Engineer: What surface does the binder cover?

Analyst: A helical face of a DUF2383 domain-containing protein from a Flavobacteriaceae bacterium, where hydrophobic side chains lie among charged and polar ones. Nothing here is measured: structures and effects on binding are all model predictions.

Engineer: The target is: MIDKNSFIAQLEKLLLHLKNSKLEYLKASDRINSPKLKRHFNLIATERNKFFQEILSLIQSFNISHDDLIIGRFNYDQLLISSIHEIKSSSIKKCIKSDKILLEIYSKIEKIKGSSKTFSAQKNKIKNSLIKNLNFVNVLSDLKKYN

The starting design, a 94-residue minibinder, is: DDDDDDDDFDDFFDRFFRFRFRFGYGNPRDYLIFELFELEYILFLLKRQYRSAYGADMDEEDKKEYIKDLESQIKSTKKEYERVKELLIKELKK

Predicted complex (target, then binder):
């Protein structure tokens, strides 16, 4: 019972941050002129939406209504505090920050429930995106230094 | 021209910001209002990319997949928006 409630709480937190990650990648894509990088961020946003739908389906399999899920996400007030000033701003650093938060949540889920094929696959895809995006940031930073 | 879309959304941000301060923070109503605002912004970004996707200089197979992904996200975002709006209406009647 306690493990189930803790697991569901982490899944609700995961839903919130998957939506936030999707939004950050959509904002980054919208600002980017490079066709390859723009498409890269669009694909990641699509992936985050897919993961959101998969996690939502999993939560609903516990007979938890969508309305209760939305109210449950209220308990993560941090969204309210940061929301207005952050919604319009975008950067690859915000995408990276959101991915790091996601990976922490997946790690907590693995501690509670153990390994899962679905969670491990989702986590690995987020790790790969994060590594790619960190490389982009490092390359851009190095170019600015030497000019 | 593209700046006109951003100006209209800035006006929306201003009204939303003023509304939030009048109702305070930390109650279910404020959370639901914020979630509607985020969903509207997500929908705005998706619709903007959807309109530009048809003329994008992309491989045709990739373009088709991109448009399909955008349509799926628009549909799911609209569905979530309507659900959150229903919850807000219930909350306002309390």
């Amino acid at each position: 019972m306690i493990d189930k409630n803790s697991f569901i709480a982490q899944l609700e937190k995961l839903l919130l941050h998957l939506k936030n990650s999707k939004l950050e990648y959509l904002k980054a894509s919208d600002r980017i002129n490079s066709p390859k990088l723009k498409r890269h961020f669009n694909l990641i946003a699509t992936e985050r939406n897919k993961f959101f739908q998969e996690i939502l389906s999993l939560i609903q399999s516990f007979n938890i209504s969508h309305d209760d899920l939305i109210i449950g996400r209220f308990n993560y007030d941090q969204l309210l505090i940061s929301s207005i000033h952050e919604i319009k701003s975008s950067s690859i650093k915000k995408c990276i920050k959101s991915d790091k938060i996601l990976l922490e949540i997946y790690s907590k889920i693995e501690k509670i429930k153990g390994s899962s094929k679905t969670f491990s696959a989702q986590k690995n895809k987020i790790k790969n995106s994060l590594i790619k995006n960190l490389n982009f940031v490092n390359v851009l930073s190095d170019l600015k230094k030497y000019n | 021209d593209d700046d006109d879309d951003d100006d209209d959304f800035d006006d929306f941000f201003d009204r939303f910001f003023r509304f939030r301060f009048r109702f305070g923070y930390g109650n279910p109503r404020d959370y639901l209002i914020f979630e509607l605002f985020e969903l509207e912004y997500i929908l705005f970004l998706l619709k903007r990319q959807y309109r530009s996707a048809y003329g994008a200089d992309m491989d045709e197979e990739d373009k088709k997949e991109y448009i399909k992904d955008l349509e799926s996200q628009i549909k799911s975002t609209k569905k979530e928006y309507e659900r959150v709006k229903e919850l807000l209406i219930k909350e306002l009647k309390k």

For the first trial, how would you categorise binder Asp62 to Ser?

Analyst: Affinity-reducing, by prediction. In the binder's third helix, Asp62 forms a salt bridge with target Arg39. Serine keeps a hydrogen bond there, but probably misses the charge attraction.

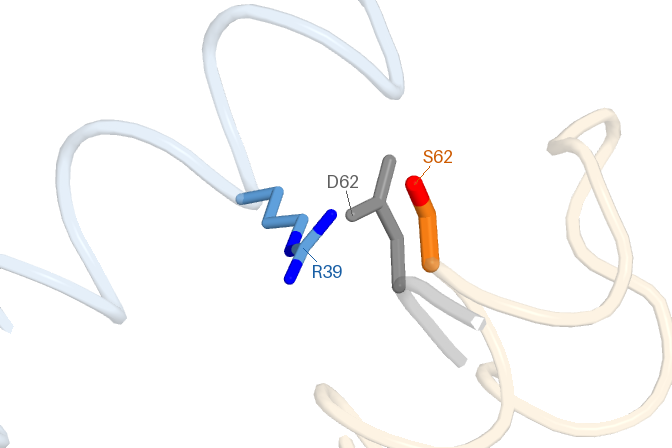
Asp62 to Ser beside target Arg39, with the old side chain gray, the new one orange and target residues blue. Each close-up shows one of several predicted models, with close polar atoms joined by dashes; the description keeps to bonds found in a majority of the models.

Engineer: Does Phe17 to Ala with Phe34 to Leu retain less affinity than the working design?

Analyst: Yes, it is predicted to retain less. Phe17, in the first helix, rests on target Ile84, and Phe34, in the second, on target Leu80 and Ile87. Shrinking both may strip hydrophobic cover, though the variant cannot be placed reliably.

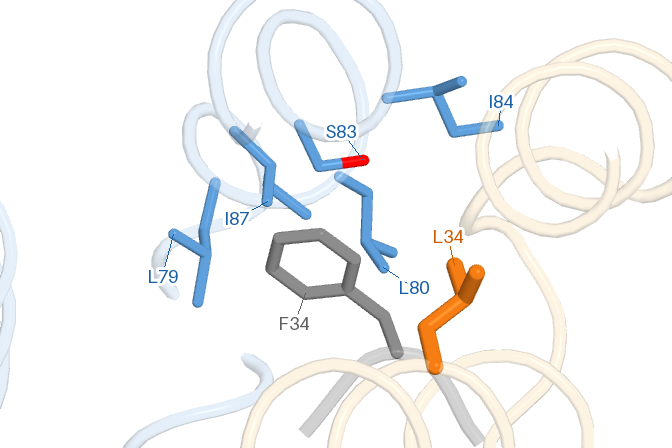
Phe34 to Leu, laid onto the earlier pose, near target Leu80, Ile84 and Ile87.

Engineer: Is Phe34 to Asp with Phe37 to Leu an improvement?

Analyst: No, a predicted step backward, and its pose is uncertain. Phe37 has no stable target contact to lose, while aspartate would bring charge to Phe34's hydrophobic patch. That suggests a cause without isolating one.

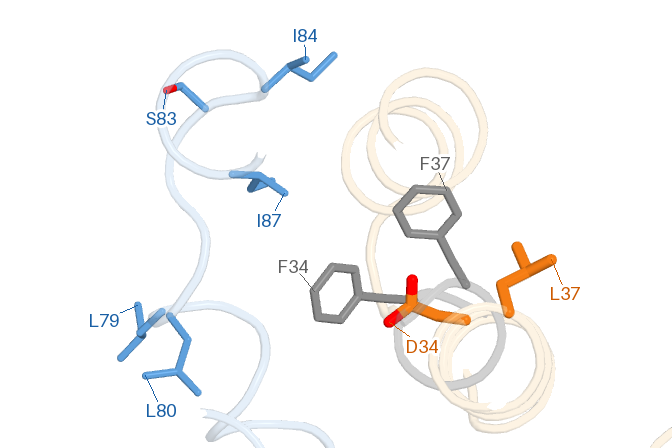
Phe34 to Asp and Phe37 to Leu near target Leu80, Ile84 and Ile87.

Engineer: Does Gly26 to Glu with Leu46 to Lys bind less well?

Analyst: Yes, far less well in the model. The loop's Gly26 only grazes target Phe74, while Leu46, in the second helix, lies against target Leu26. Lysine may spoil that hydrophobic pairing, or glutamate strain the loop; no dependable pose emerges to tell.

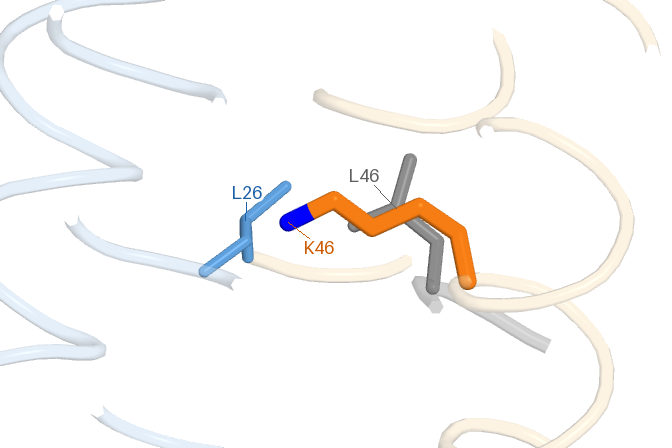
Leu46 to Lys, laid onto the earlier pose, beside target Leu26.

Engineer: Does Tyr31 to Phe with Leu32 to Met give the target a stronger partner?

Analyst: No, a weaker one is expected. Early in the second helix, Tyr31 meets target Phe74 and Leu80; phenylalanine meets Arg73 and Phe74 instead. Position 32 swaps a glancing contact with target Ile70 for one with Ile71. The binder shifts and Phe34 leaves target Leu80, which may contribute.

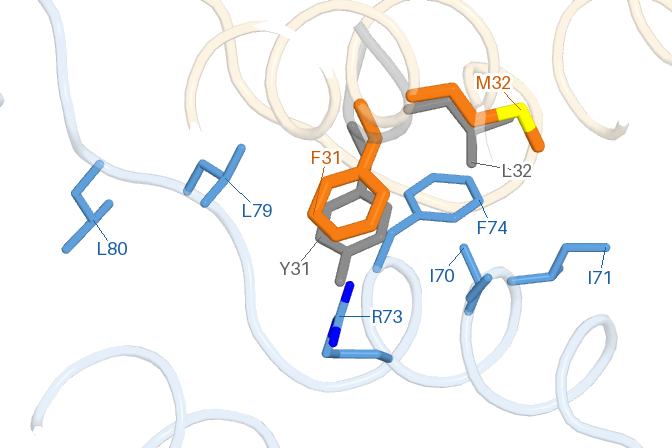
Tyr31 to Phe and Leu32 to Met near target Ile70, Ile71, Arg73, Phe74 and Leu80.

Engineer: Does Tyr66 to Trp push affinity up or down?

Analyst: Up, by a large predicted margin, making it the working design. In the third helix, tyrosine touches and hydrogen-bonds to target Asn42. Tryptophan does both and also covers target Lys38 and Arg39, whose long carbon chains plausibly suit its broader ring. The pose shifts too, bringing Phe34 and Phe37 onto target Ile84 while Glu35 loses its salt bridge with target Arg73.

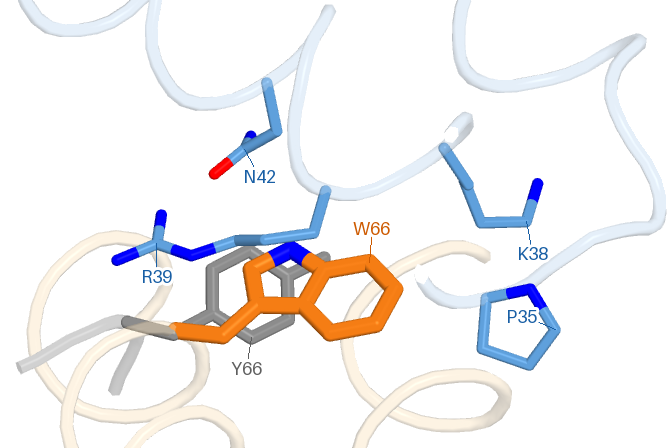
Tyr66 to Trp among target Pro35, Lys38, Arg39 and Asn42.

Engineer: Which category fits Leu32 to Ala?

Analyst: Affinity-reducing, the model says. Leucine only brushes target Ile70, and alanine makes no lasting contact. Phe37 also leaves target Ile84, so Leu32 may help seat the helix.

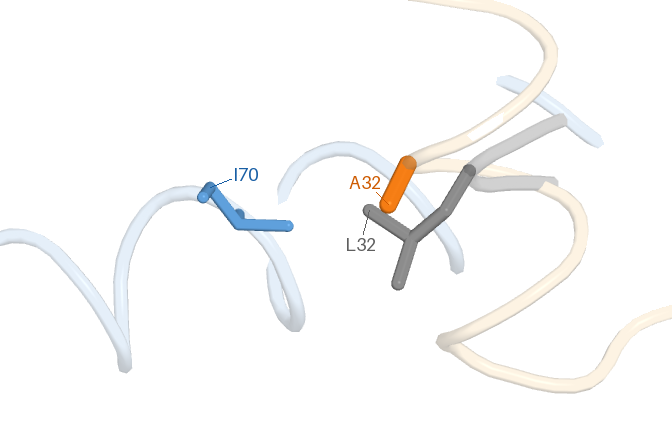
Leu32 to Ala beside target Ile70.

Engineer: Does Gln73 to Phe with Leu87 to Phe retain less affinity?

Analyst: No, it is predicted to hold more, and both third-helix mutations carry forward. Gln73 hydrogen-bonds to target Thr46; phenylalanine instead spreads across target Lys22, Leu26, Ala45, Thr46 and Asn49. Phe87 keeps leucine's contacts with target Asp67, Ile70 and Ile71. Nonpolar burial at 73 looks the likelier cause, but neither mutation is tried alone.

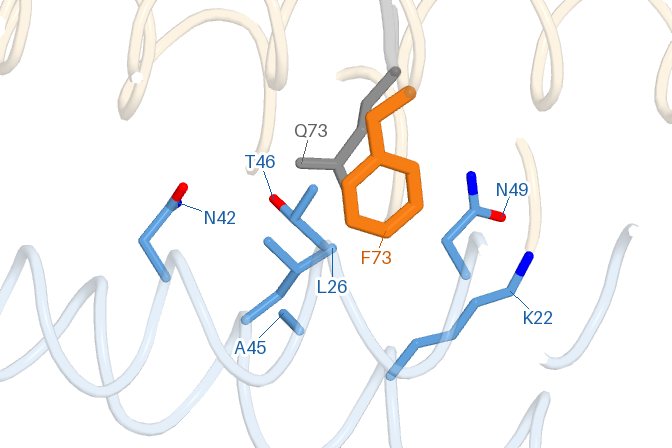
Gln73 to Phe among target Lys22, Leu26, Ala45, Thr46 and Asn49.

Engineer: Is Asp69 to Glu an improvement?

Analyst: No, a computed step backward. In the third helix, aspartate touches target Thr46 and pairs with target Lys50. The longer glutamate pairs with target Arg39 instead, and Arg83 loses its bridge to target Asp67. Since the charge is unchanged, fit may be the issue.

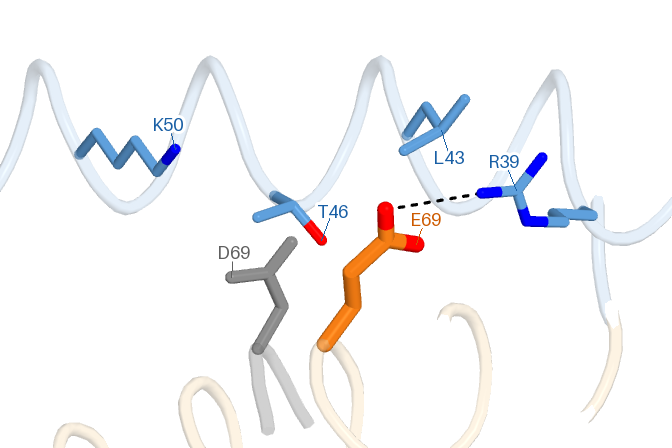
Asp69 to Glu near target Arg39, Thr46 and Lys50.

Engineer: Does Gln49 to Asp with Arg83 to Glu bind less well?

Analyst: No, about as well by prediction, so the working design stays. At 49, in the second helix, aspartate keeps the hydrogen bond to target Asn42, loses one to Ser29, and gains a bridge to Lys38 while sitting near the like-charged Asp30. In the third helix, Glu83 gives up arginine's contacts with target His66 and Asp67. Gains and losses may cancel.

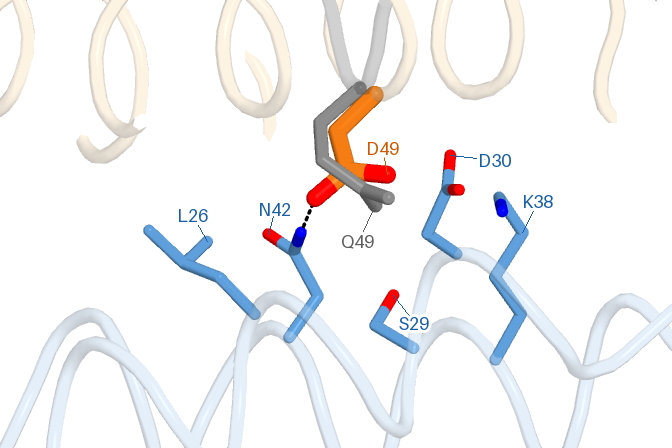
Gln49 to Asp near target Ser29, Asp30, Lys38 and Asn42.

Engineer: Do Asp14 to Glu, Tyr25 to Phe, Pro28 to Lys and Glu80 to Gln together make a stronger partner?

Analyst: Yes, a stronger one in the model, and all are kept. Asp14 skims target Ile84, whereas glutamate reaches target Lys88 for a salt bridge. Loop residue 25, previously unengaged, meets target Phe74, and its backbone hydrogen-bonds to target Gln78. Lys28 trades proline's contact with target Ile71 for Ile70 and a bridge to Asp67. Gln80 loses glutamate's bonds to target His66 and Arg73, but Glu35 pairs with that arginine again. No single mutation can take the credit.

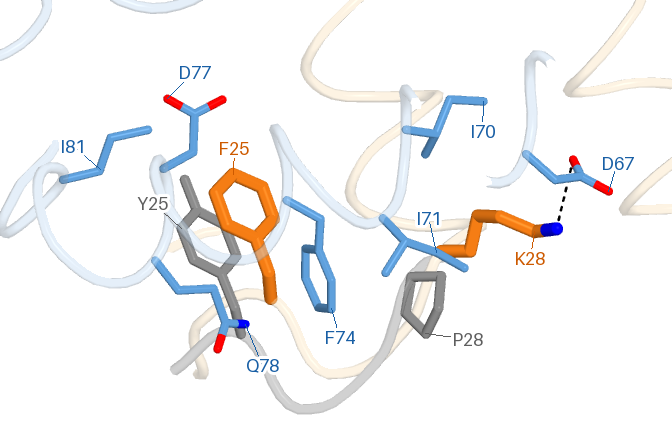
Tyr25 to Phe and Pro28 to Lys near target Asp67, Ile70, Phe74 and Gln78.

Engineer: Which way do Lys28 to Glu, Glu38 to Tyr, Phe73 to Asn and Phe87 to Gln move affinity?

Analyst: Down, steeply, in the prediction. Position 28 loses its bridge to target Asp67, and 38 its bridge to target Lys19, though tyrosine adds contact with target Leu80. Asn73 replaces the ring's broad coverage with a hydrogen bond to target Thr46, and Gln87 leaves target His66 and Ile70. Lost charge pairing and lost burial probably compound.

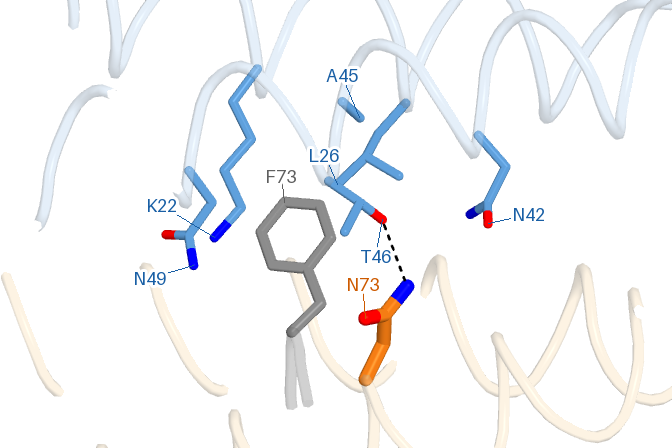
Phe73 to Asn among target Lys22, Leu26, Ala45, Thr46 and Asn49.

Engineer: How would you categorise Phe17 to Tyr with Trp66 to Gly?

Analyst: Predicted to be affinity-reducing. Tyr17 leaves target Ile84 and only grazes target Leu23. Glycine gives up target Lys38 and Asn42, scarcely reaching Arg39. That fits a preference for a large ring at 66, although Tyr17 may share the blame.

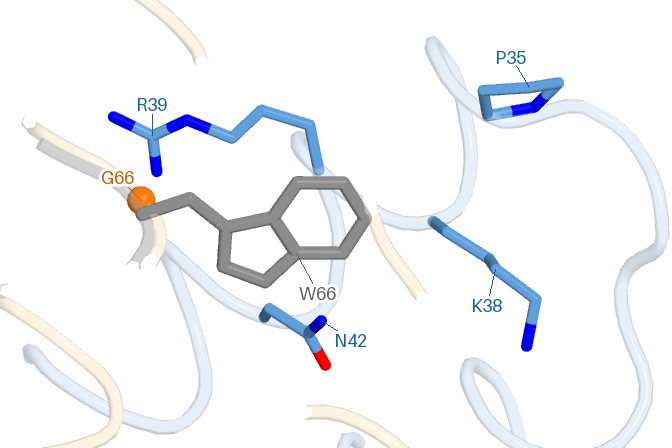
Trp66 to Gly near target Lys38, Arg39 and Asn42.

Engineer: Does Phe25 to Tyr with Glu35 to Ala retain less affinity?

Analyst: Yes, less is expected. The restored tyrosine loses target Phe74 and Gln78, and alanine, in the second helix, cannot pair with target Arg73. The binder shifts, taking Tyr31 off target Arg73 and Asp77. Either mutation could be responsible.

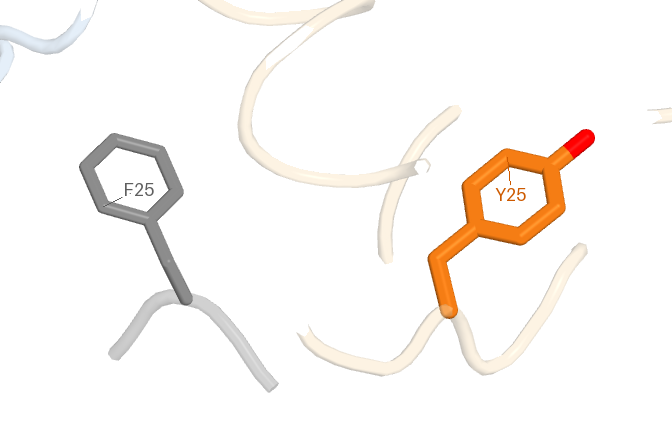
Phe25 to Tyr, with the old binder laid onto the new pose and no target residue close enough to draw.

Engineer: Is Tyr31 to Ala with Ala56 to Gly an improvement?

Analyst: No, a predicted step backward. Tyr31 now lies across target Ile70, Arg73, Phe74 and Asp77, hydrogen-bonding to the aspartate. In a shifted pose, alanine meets target Ile70, Ile71 and Phe74 but loses both charged residues. In the loop, Gly56 loses alanine's contact with target Pro35. Both losses may matter.

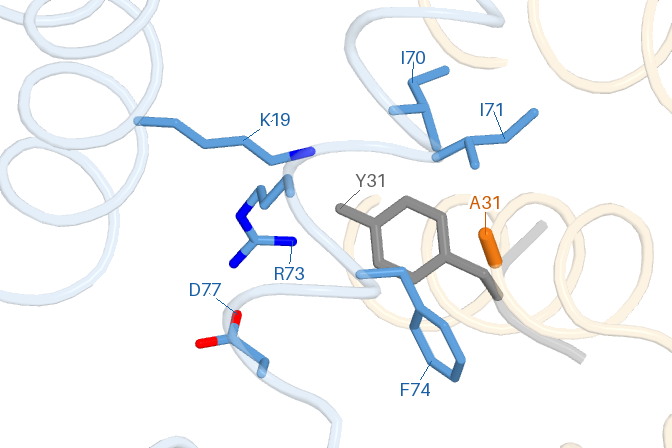
Tyr31 to Ala near target Ile70, Arg73, Phe74 and Asp77.

Engineer: Which design is best overall?

Analyst: The one carrying Glu14, Phe25, Lys28, Trp66, Phe73, Gln80 and Phe87. It is predicted to bind far better than the start, with a confidently modelled interface.

Its sequence is: DDDDDDDDFDDFFERFFRFRFRFGFGNKRDYLIFELFELEYILFLLKRQYRSAYGADMDEEDKKEWIKDLESFIKSTKKQYERVKEFLIKELKK

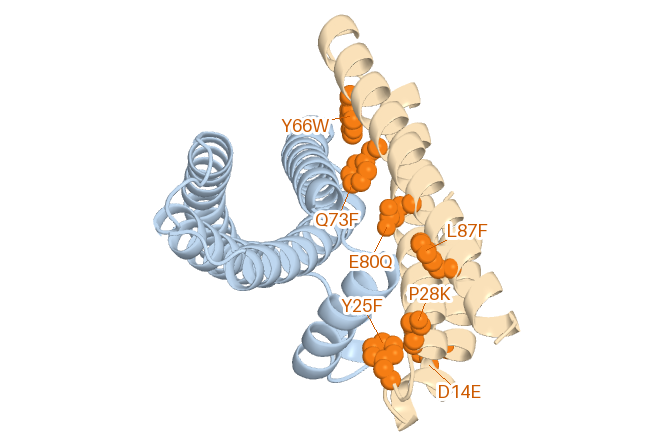
The final complex, target pale blue and binder pale orange, with side chains that differ from the start as orange spheres.

Engineer: What does this target want from a binder?

Analyst: The predictions favor, most clearly, tryptophan at binder position 66, covering target Lys38 and Arg39 and hydrogen-bonding to Asn42. Single mutations also support Leu32, Asp62 and Asp69 over the replacements tried.

Less directly, from combined mutations, they favor phenylalanine at 73 over target Leu26 and Ala45, at 87 by Ile70, at 25 by Phe74, at 17 by Ile84 and at 34 by Ile87. Binder Tyr31 suits the mixed patch around target Phe74 and Asp77, and binder Leu46 suits target Leu26. Charges should complement the target: binder Glu14, Lys28, Glu35 and Glu38 face target Lys88, Asp67, Arg73 and Lys19, respectively.

The predictions argue against shrinking the aromatic side chains, putting charged or polar groups on the hydrophobic contacts, and assuming a similar residue will fit equally well.